Mutating a nanobody against a winged helix-turn-helix protein

The starting design is a 117-residue nanobody that sets its three CDR loops against a mostly helical surface of the target, a winged helix-turn-helix domain-containing protein from Desulfobulbaceae. Nothing here is measured: all structures and binding effects are computational predictions.

Target sequence: MKKLRSSCMVPPECCVVIEMEKGARLGFRKAVLLQEIEALGSVKQAARVSKIEHSHAQELIREMNRCFTKPLVSYPQVAAPDDHASLTPYGAQMVSTYWKQFEPIWLSILEERARHY

Starting nanobody: QVQLQESGGGLVQPGGSLRLSCAASGSISRINLMGWYRQAPGKQRELVAAINIFGGTDYADSVKGRFTISRDNAKNTVYLQMNSLKPEDTAVYYCTAYNSEDRENYWGQGTQVTVSS

Modelled complex:
């Protein structure tokens, strides 16, 4: 049975998108990026571990800070050489909520895919 | 509460190799980012390499091409293969792990790496 499996081309974790507020959703890539910013204290280093361009990571952060009712990431007022950054308390709450809900949704996707093959 | 146990440090000649290991134990269900930092006398601690749970990696420019970080998620162990060692690599190397559940970075006690003829 070797028919085309277009739905198998997208890793199931990338399908986990959670609406945190009306009109504001957090997906896998953004959740991982936020967590890495908190762990590393640097957008540049987080972007590199996530294998995305630094400018793209900054655009994702601007998008999130615009779409959510409160900012998720904060920067020092004075620009630092390594673009120091941290999560706001709200940003940390959003990431925590995402990971608490992640596993049951991810398992549901895996189970659904197994039934259709 | 995460405990990190490092091993593999020592004395090596320039051009030699060492492999560092770090095993995580305790409350390890949400360790999403592991890495290695180093600190030479009189210098600031610097990130050497980081690896996320999905295999994404980053390296300091000074070690790129010579050092390789890897992890075994089943053993909750991170490795640093250090090749083509230079005297400038002499430092105490620290294993780190970020636990997203308690939002803390944990640190090992450090292992000395000395590159000297």
């Amino acid at each position: 049975m070797k028919k085309l499996r277009s739905s198998c081309m997208v890793p199931p974790e990338c399908c986990v998108v959670i609406e945190m507020e009306k009109g504001a959703r957090l997906g896998f890539r953004k959740a991982v990026l936020l967590q890495e910013i908190e762990a590393l204290g640097s957008v540049k280093q987080a972007a590199r571990v996530s294998k995305i361009e630094h400018s793209h990571a900054q655009e994702l952060i601007r998008e999130m800070n615009r779409c959510f009712t409160k900012p998720l990431v904060s920067y020092p007022q004075v620009a630092a050489p390594d673009d120091h950054a941290s999560l706001t308390p709200y940003g940390a709450q959003m990431v925590s909520t995402y990971w608490k809900q992640f596993e049951p949704i991810w398992l549901s996707i895996l189970e659904e895919r197994a039934r259709h093959y | 509460q995460v405990q990190l146990q490092e091993s593999g440090g020592g004395l090596v000649q320039p051009g030699g190799s060492l492999r560092l290991s770090c095993a995580a134990s305790g409350s390890i269900s949400r360790i999403n980012l592991m890495g290695w930092y180093r600190q030479a006398p009189g210098k600031q601690r610097e990130l050497v390499a980081a690896i996320n749970i999905f295999g994404g990696t980053d390296y300091a420019d000074s070690v790129k091409g010579r050092f390789t970080i890897s992890r075994d998620n089943a053993k909750n162990t991170v490795y640093l293969q250090m090749n083509s060692l230079k005297p400038e690599d002499t430092a105490v190397y620290y294993c780190t792990a970020y636990n997203s559940e308690d939002r803390e970075n944990y640190w090992g006690q450090g292992t000395q790496v000395t590159v000297s003829s």

Numbering runs sequentially along each chain, not by an antibody scheme, and every mutation is in the binder. CDR1 meets target Q35, L40 and W99; CDR2 meets target F28, E36, R48 and V49; and CDR3 meets target Q35, E38, A39 and A92. Each mutant is built on the running best, initially this design.

1. Binder N32 rests on target Q35, while G56 grazes target V49 and K51. Does N32Y+G56L enhance binding? No, it greatly reduces predicted binding. The mutant has no reliable pose, so contacts cannot explain the loss. Either larger side chain might crowd the interface.

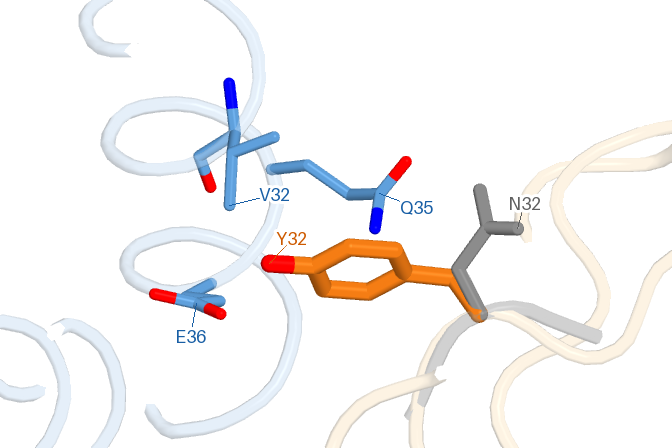
N32Y on the earlier pose near target V32, Q35 and E36, with the old side chain gray, the new orange and target residues blue. Here and below, any dashes link polar atoms that lie close in one sampled model; the text goes by what most predictions agree on, which may be fewer bonds.

2. Binder D58 lies against target R48 and V49, forming a salt bridge with the arginine. Binder Y98 contacts target Q35, E38 and A39, hydrogen-bonding to the glutamate. Following D58N+Y98L, how does the binder compare with the running best? It is predicted to bind far worse, and its placement is uncertain. Removing both a charge and a hydrogen-bonding ring plausibly costs two anchors.

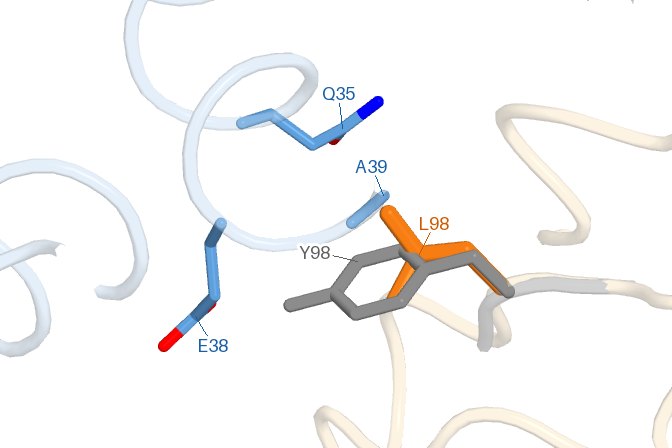
Y98L on the earlier pose, with target Q35, E38 and A39.

3. Binder R30 leans on target W99 and hydrogen-bonds to its backbone, while L33 touches target L40. True or false: R30H+L33Q binds less tightly than the running best. True, as modelled. H30 makes no lasting contact, and Q33 meets target A39. Target E38 also loses its hydrogen bond with binder Y98 and its packing with binder R103. Histidine may lack the reach, or glutamine may suit the nonpolar patch poorly.

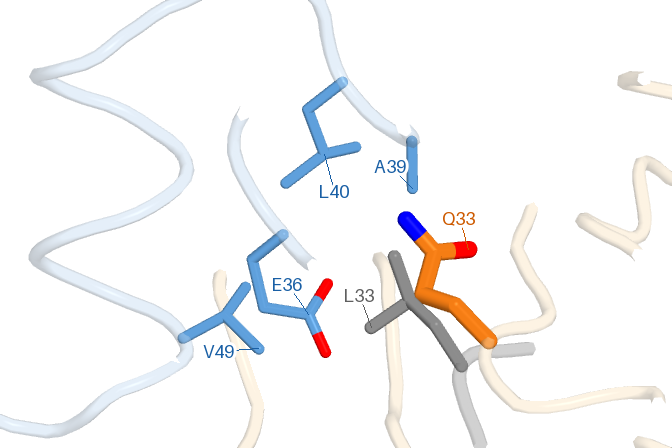
L33Q among target E36, A39, L40 and V49.

4. Binder N52 hydrogen-bonds to target E36 and sits against target V49. Is N52S likely to hurt the interaction? Yes, the predicted harm is large. S52 only brushes those residues, the pose shifts, and binder framework residue L47 leaves target Q45. Serine is probably too short to replace the amide's hydrogen bond.

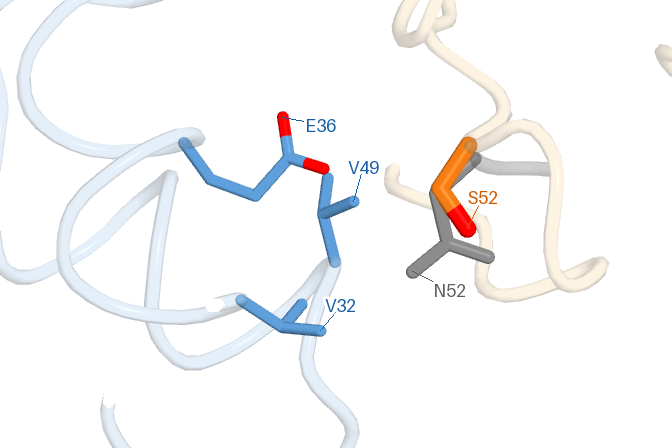
N52S beside target V32, E36 and V49.

5. Binder L33 touches target L40, and Y98 covers target Q35, E38 and A39. Does L33W+Y98K strengthen binding? No, computed binding falls sharply, and no dependable pose emerges. Tryptophan may be too bulky, or flexible lysine a poor substitute for a flat ring; this pair cannot tell us which.

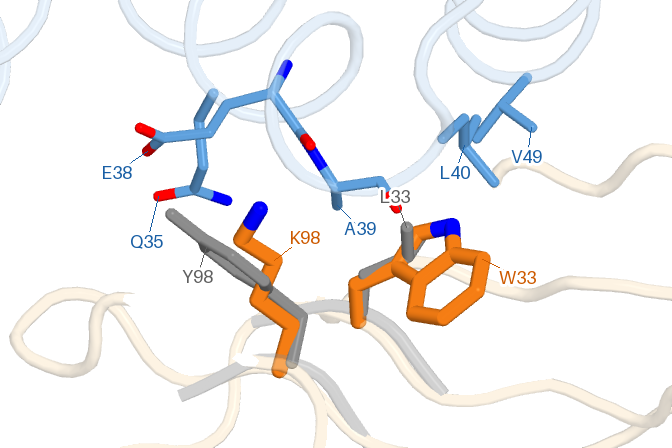
L33W+Y98K on the earlier pose, with target Q35, E38, A39, L40 and V49.

6. Binder R30 hydrogen-bonds to the backbone of target W99, and Y98 to target E38. After R30G+Y98F, how does binding compare with the running best? It is predicted to be far worse. No trustworthy pose is available, but glycine removes a whole side chain and phenylalanine a hydroxyl, so losing both bonds is a possible cause.

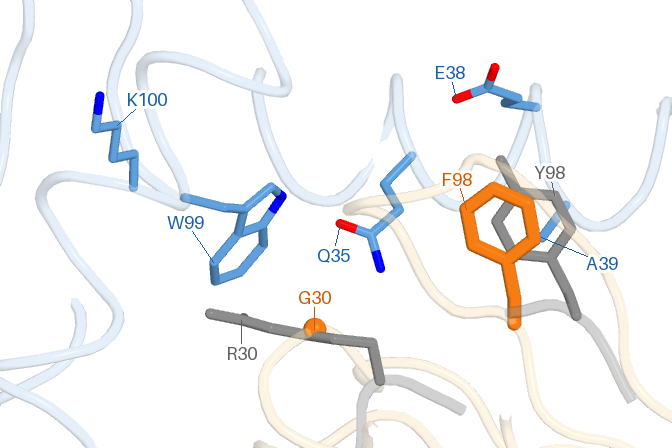
R30G+Y98F with target Q35, E38, A39 and W99.

7. Binder N32 and Y98 both touch target Q35, and Y98 also engages target E38 and A39. True or false: N32F+Y98H binds less tightly than the running best. False; it is predicted to bind more tightly and becomes the running best. F32 nestles against target V32 and W99. H98 stays on target E38 and A39 without the hydrogen bond, and binder L47 leaves target Q45. Covering nonpolar surface with phenylalanine is a plausible gain, although neither mutation is tested alone.

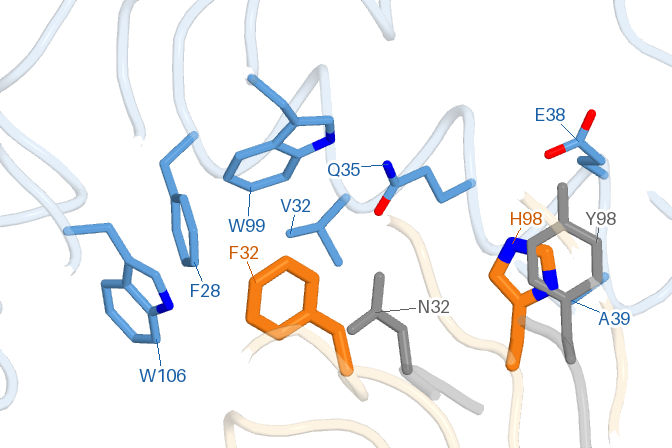
N32F+Y98H with target V32, Q35, E38, A39 and W99.

8. Binder G56 only skims target V49. Is G56M likely to hurt the interaction? No, predicted binding stays about the same, and the mutation is not kept. M56 lies across target V49 and S50, while binder S100 loses its packing on target Q35. The changes may offset each other, or simply matter little.

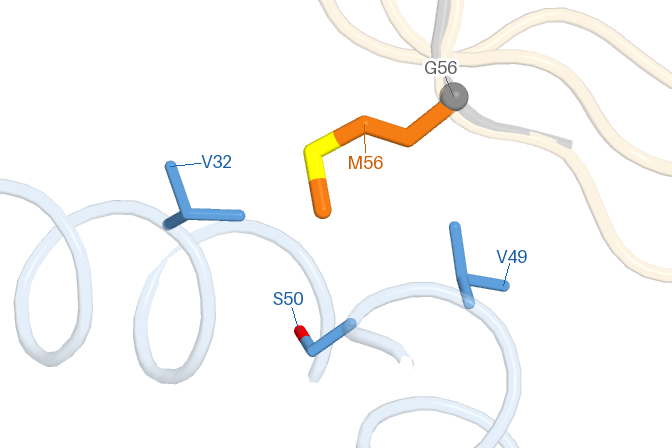
G56M near target V32, V49 and S50, with the old binder laid onto the new pose.

9. Binder N105 hydrogen-bonds to the backbone of target A39. Does N105T enhance binding? No, it reduces modelled binding. T105 has no stable partner, and new contacts from binder R30 to target E103 and binder S100 to target W99 do not compensate. The shorter, branched threonine probably cannot reach the backbone as the amide does.

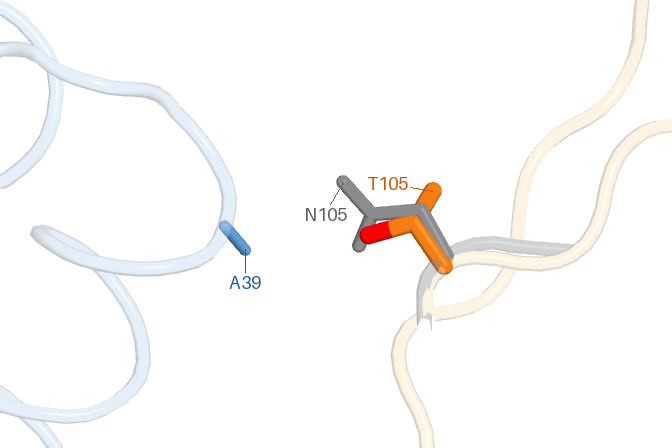
N105T beside target A39.

10. Binder G56 still makes only glancing contact with target V49. Following G56A, how does the binder compare with the running best? It is expected to bind comparably, so glycine stays. A56 touches target V49 just as lightly, suggesting that a methyl group fits but adds little.

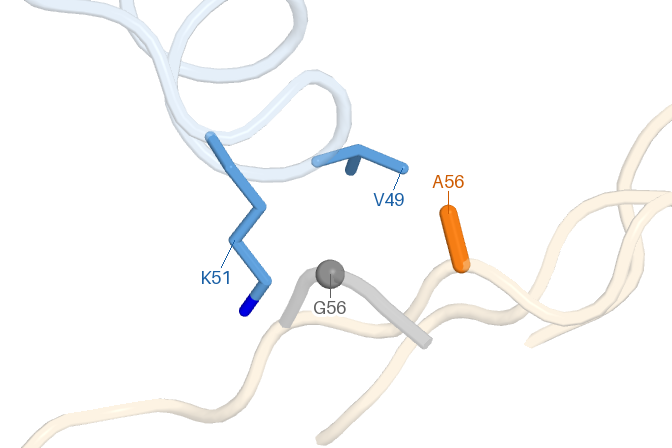
G56A with target V49 and K51.

11. Binder F54 presses against target F28 and V32. True or false: F54Y binds less tightly than the running best. True, and by a wide predicted margin. Y54 keeps target F28 but loses V32, and binder S100 comes off target Q35. The only addition is a hydroxyl, which this hydrophobic site probably cannot accommodate or supply with a hydrogen-bond partner.

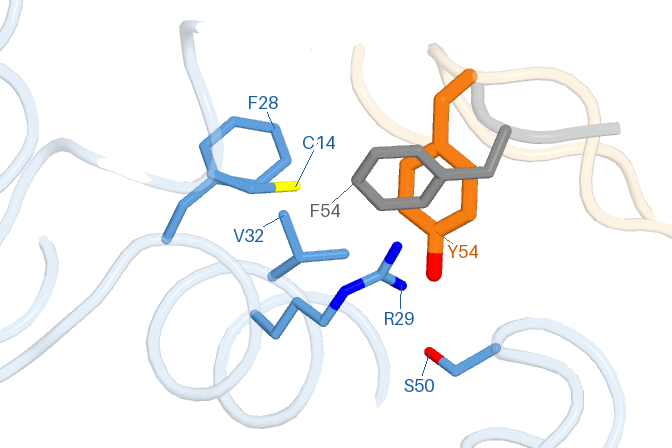
F54Y among target C14, F28, R29, V32 and S50.

12. Binder N52 retains its hydrogen bond to target E36 and its contact with target V49. Would N52L be likely to hurt? Yes, it is predicted to hurt badly, leaving no well-defined pose. Leucine is similar in size but its side chain cannot hydrogen-bond. Together with N52S, this suggests that the position needs both reach and polarity.

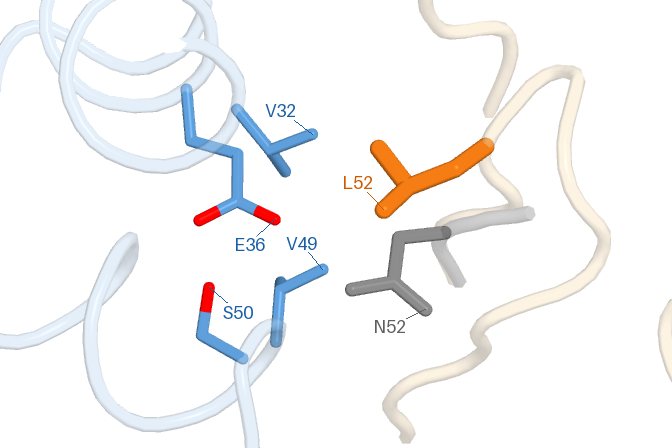
N52L with target V32, E36, V49 and S50.

13. Binder G55 has no consistent target contact. Does G55W improve binding? No, predicted binding drops steeply. W55 just grazes target W106; binder H98 gains a hydrogen bond to target E38, and binder S100 loses target Q35. These contacts do not explain so large a loss. Perhaps the CDR2 turn needs a backbone shape that glycine adopts most easily.

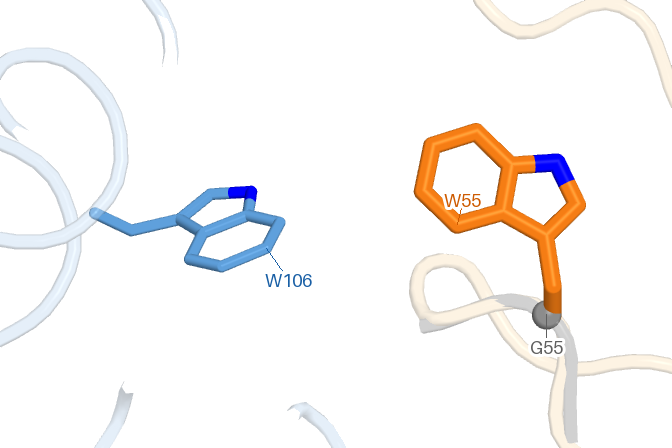
G55W near target W106, with the old binder laid onto the new pose.

14. Binder G56 brushes target V49, and T57 brushes target R48, V49 and K51. Following G56S+T57S, how does the binder compare with the running best? It binds better in the prediction, and both mutations are carried forward. S56 hydrogen-bonds to the backbone of target V49, and the S57 backbone bonds to target K51. Binder H98 gains a bond to target E38, while binder S100 loses packing on target Q35. Small polar residues may let CDR2 settle into hydrogen-bonding range.

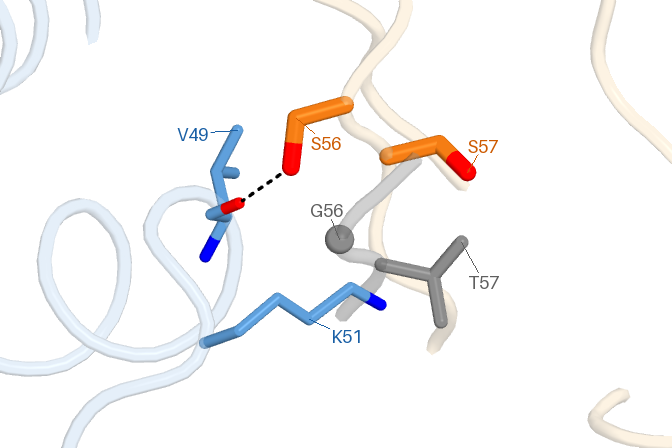
G56S+T57S beside target V49 and K51.

15. Binder F32 now contacts target V32, Q35 and E36, and L33 contacts target A39 and L40. True or false: F32T+L33N binds less tightly than the running best. True, its computed binding is weaker. T32 keeps only target Q35, while N33 touches target A39 and hydrogen-bonds to target E36. Binder K64 also nears the like-charged target R48. The new bond apparently fails to repay the lost hydrophobic packing.

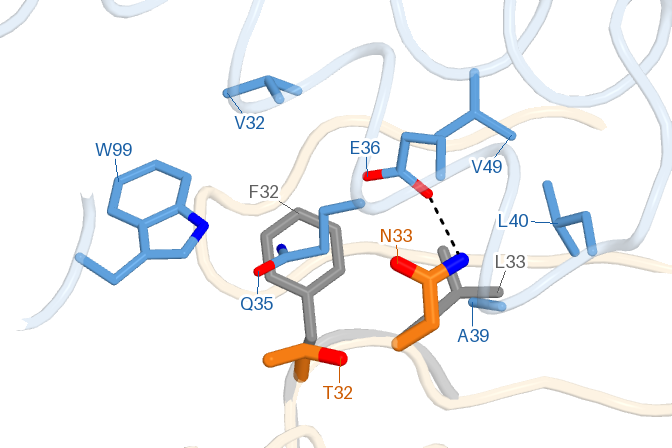
F32T+L33N with target V32, Q35, E36, A39 and L40.

16. Binder S100 scarcely reaches target Q35. Is S100K likely to hurt the interaction? No, it is predicted to help, and this mutant becomes the running best. K100 stretches along target Q35 and W99 and forms a salt bridge with target E103. Binder F54 gains target W106, and binder H98 switches its hydrogen bond from target E38 to Q35, though binder K64 approaches target R48. Lysine probably suits the site twice over, with a long stem for packing and a positive tip for the glutamate.

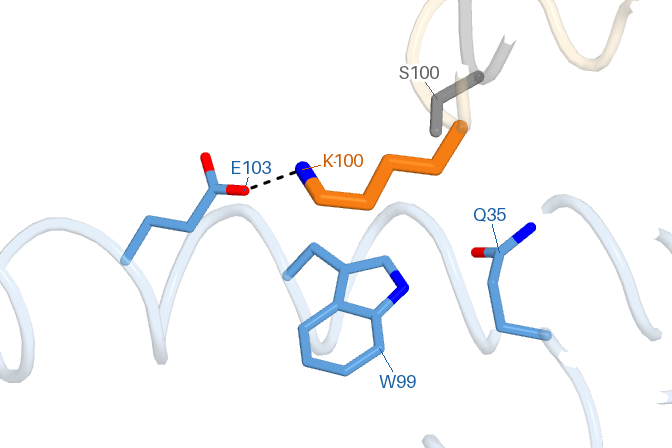
S100K with target Q35, W99 and E103.

17. Binder S56 hydrogen-bonds to the backbone of target V49, while E104 has no regular target partner. Does S56M+E104R enhance binding? No, predicted binding is essentially unaltered, and neither mutation is kept. M56 trades the hydrogen bond for packing on target V49, and R104 finds no partner either. As with G56M, position 56 appears tolerant of methionine.

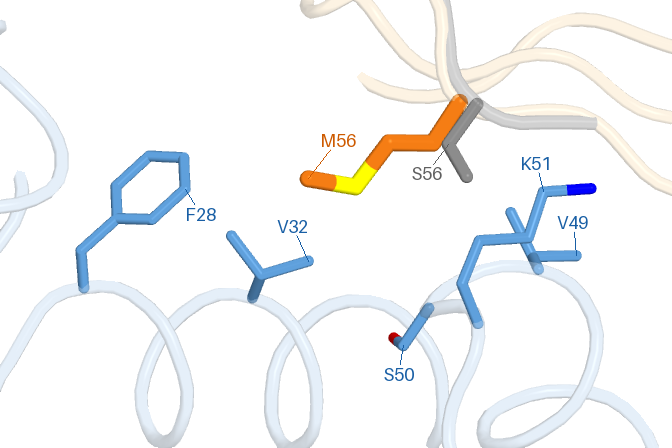
S56M among target F28, V32, V49, S50 and K51.

The best design overall is mutant 16, which carries N32F+G56S+T57S+Y98H+S100K and is predicted to bind far better than the start, in a well-defined pose.

Final sequence: QVQLQESGGGLVQPGGSLRLSCAASGSISRIFLMGWYRQAPGKQRELVAAINIFGSSDYADSVKGRFTISRDNAKNTVYLQMNSLKPEDTAVYYCTAHNKEDRENYWGQGTQVTVSS

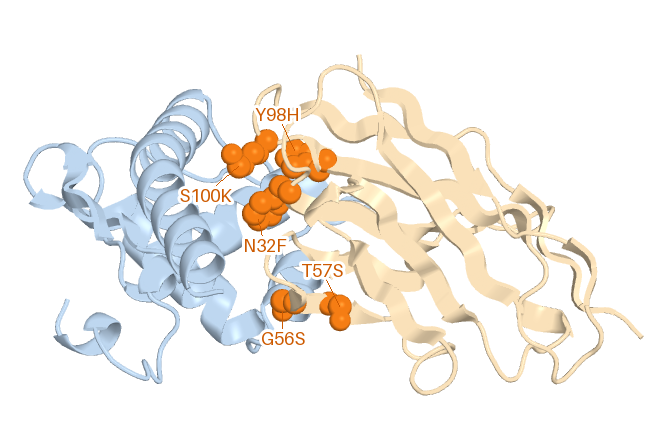
The final complex, with the target pale blue, the binder pale orange and side chains that differ from the start as orange spheres.

The predictions favor a binder with a hydrophobic center. Binder F54 fits against target F28, V32, W99, F102 and W106, with binder F32 sharing target V32 and W99, and binder L33 covering target A39 and L40. The evidence is most direct for position 54, since 32 and 33 change only in paired mutations.

Around that center, they favor polar side chains of suitable length: asparagine at binder 52 for target E36, asparagine at 105 for the target A39 backbone, and lysine at 100 for target E103. Binder H98 and the serines at 56 and 57 belong to successful pairs, although position 56 accepts several side chains. The final model also has salt bridges from binder D58 and D61 to target R48 and from binder R103 to target E38, none tested in isolation.

In the binder, the predictions argue against a hydroxyl on the ring at 54, tryptophan in place of G55, shortening either key asparagine, or making 52 nonpolar. Less directly, they discourage exchanging the hydrophobic residues at 32 and 33 for small polar ones.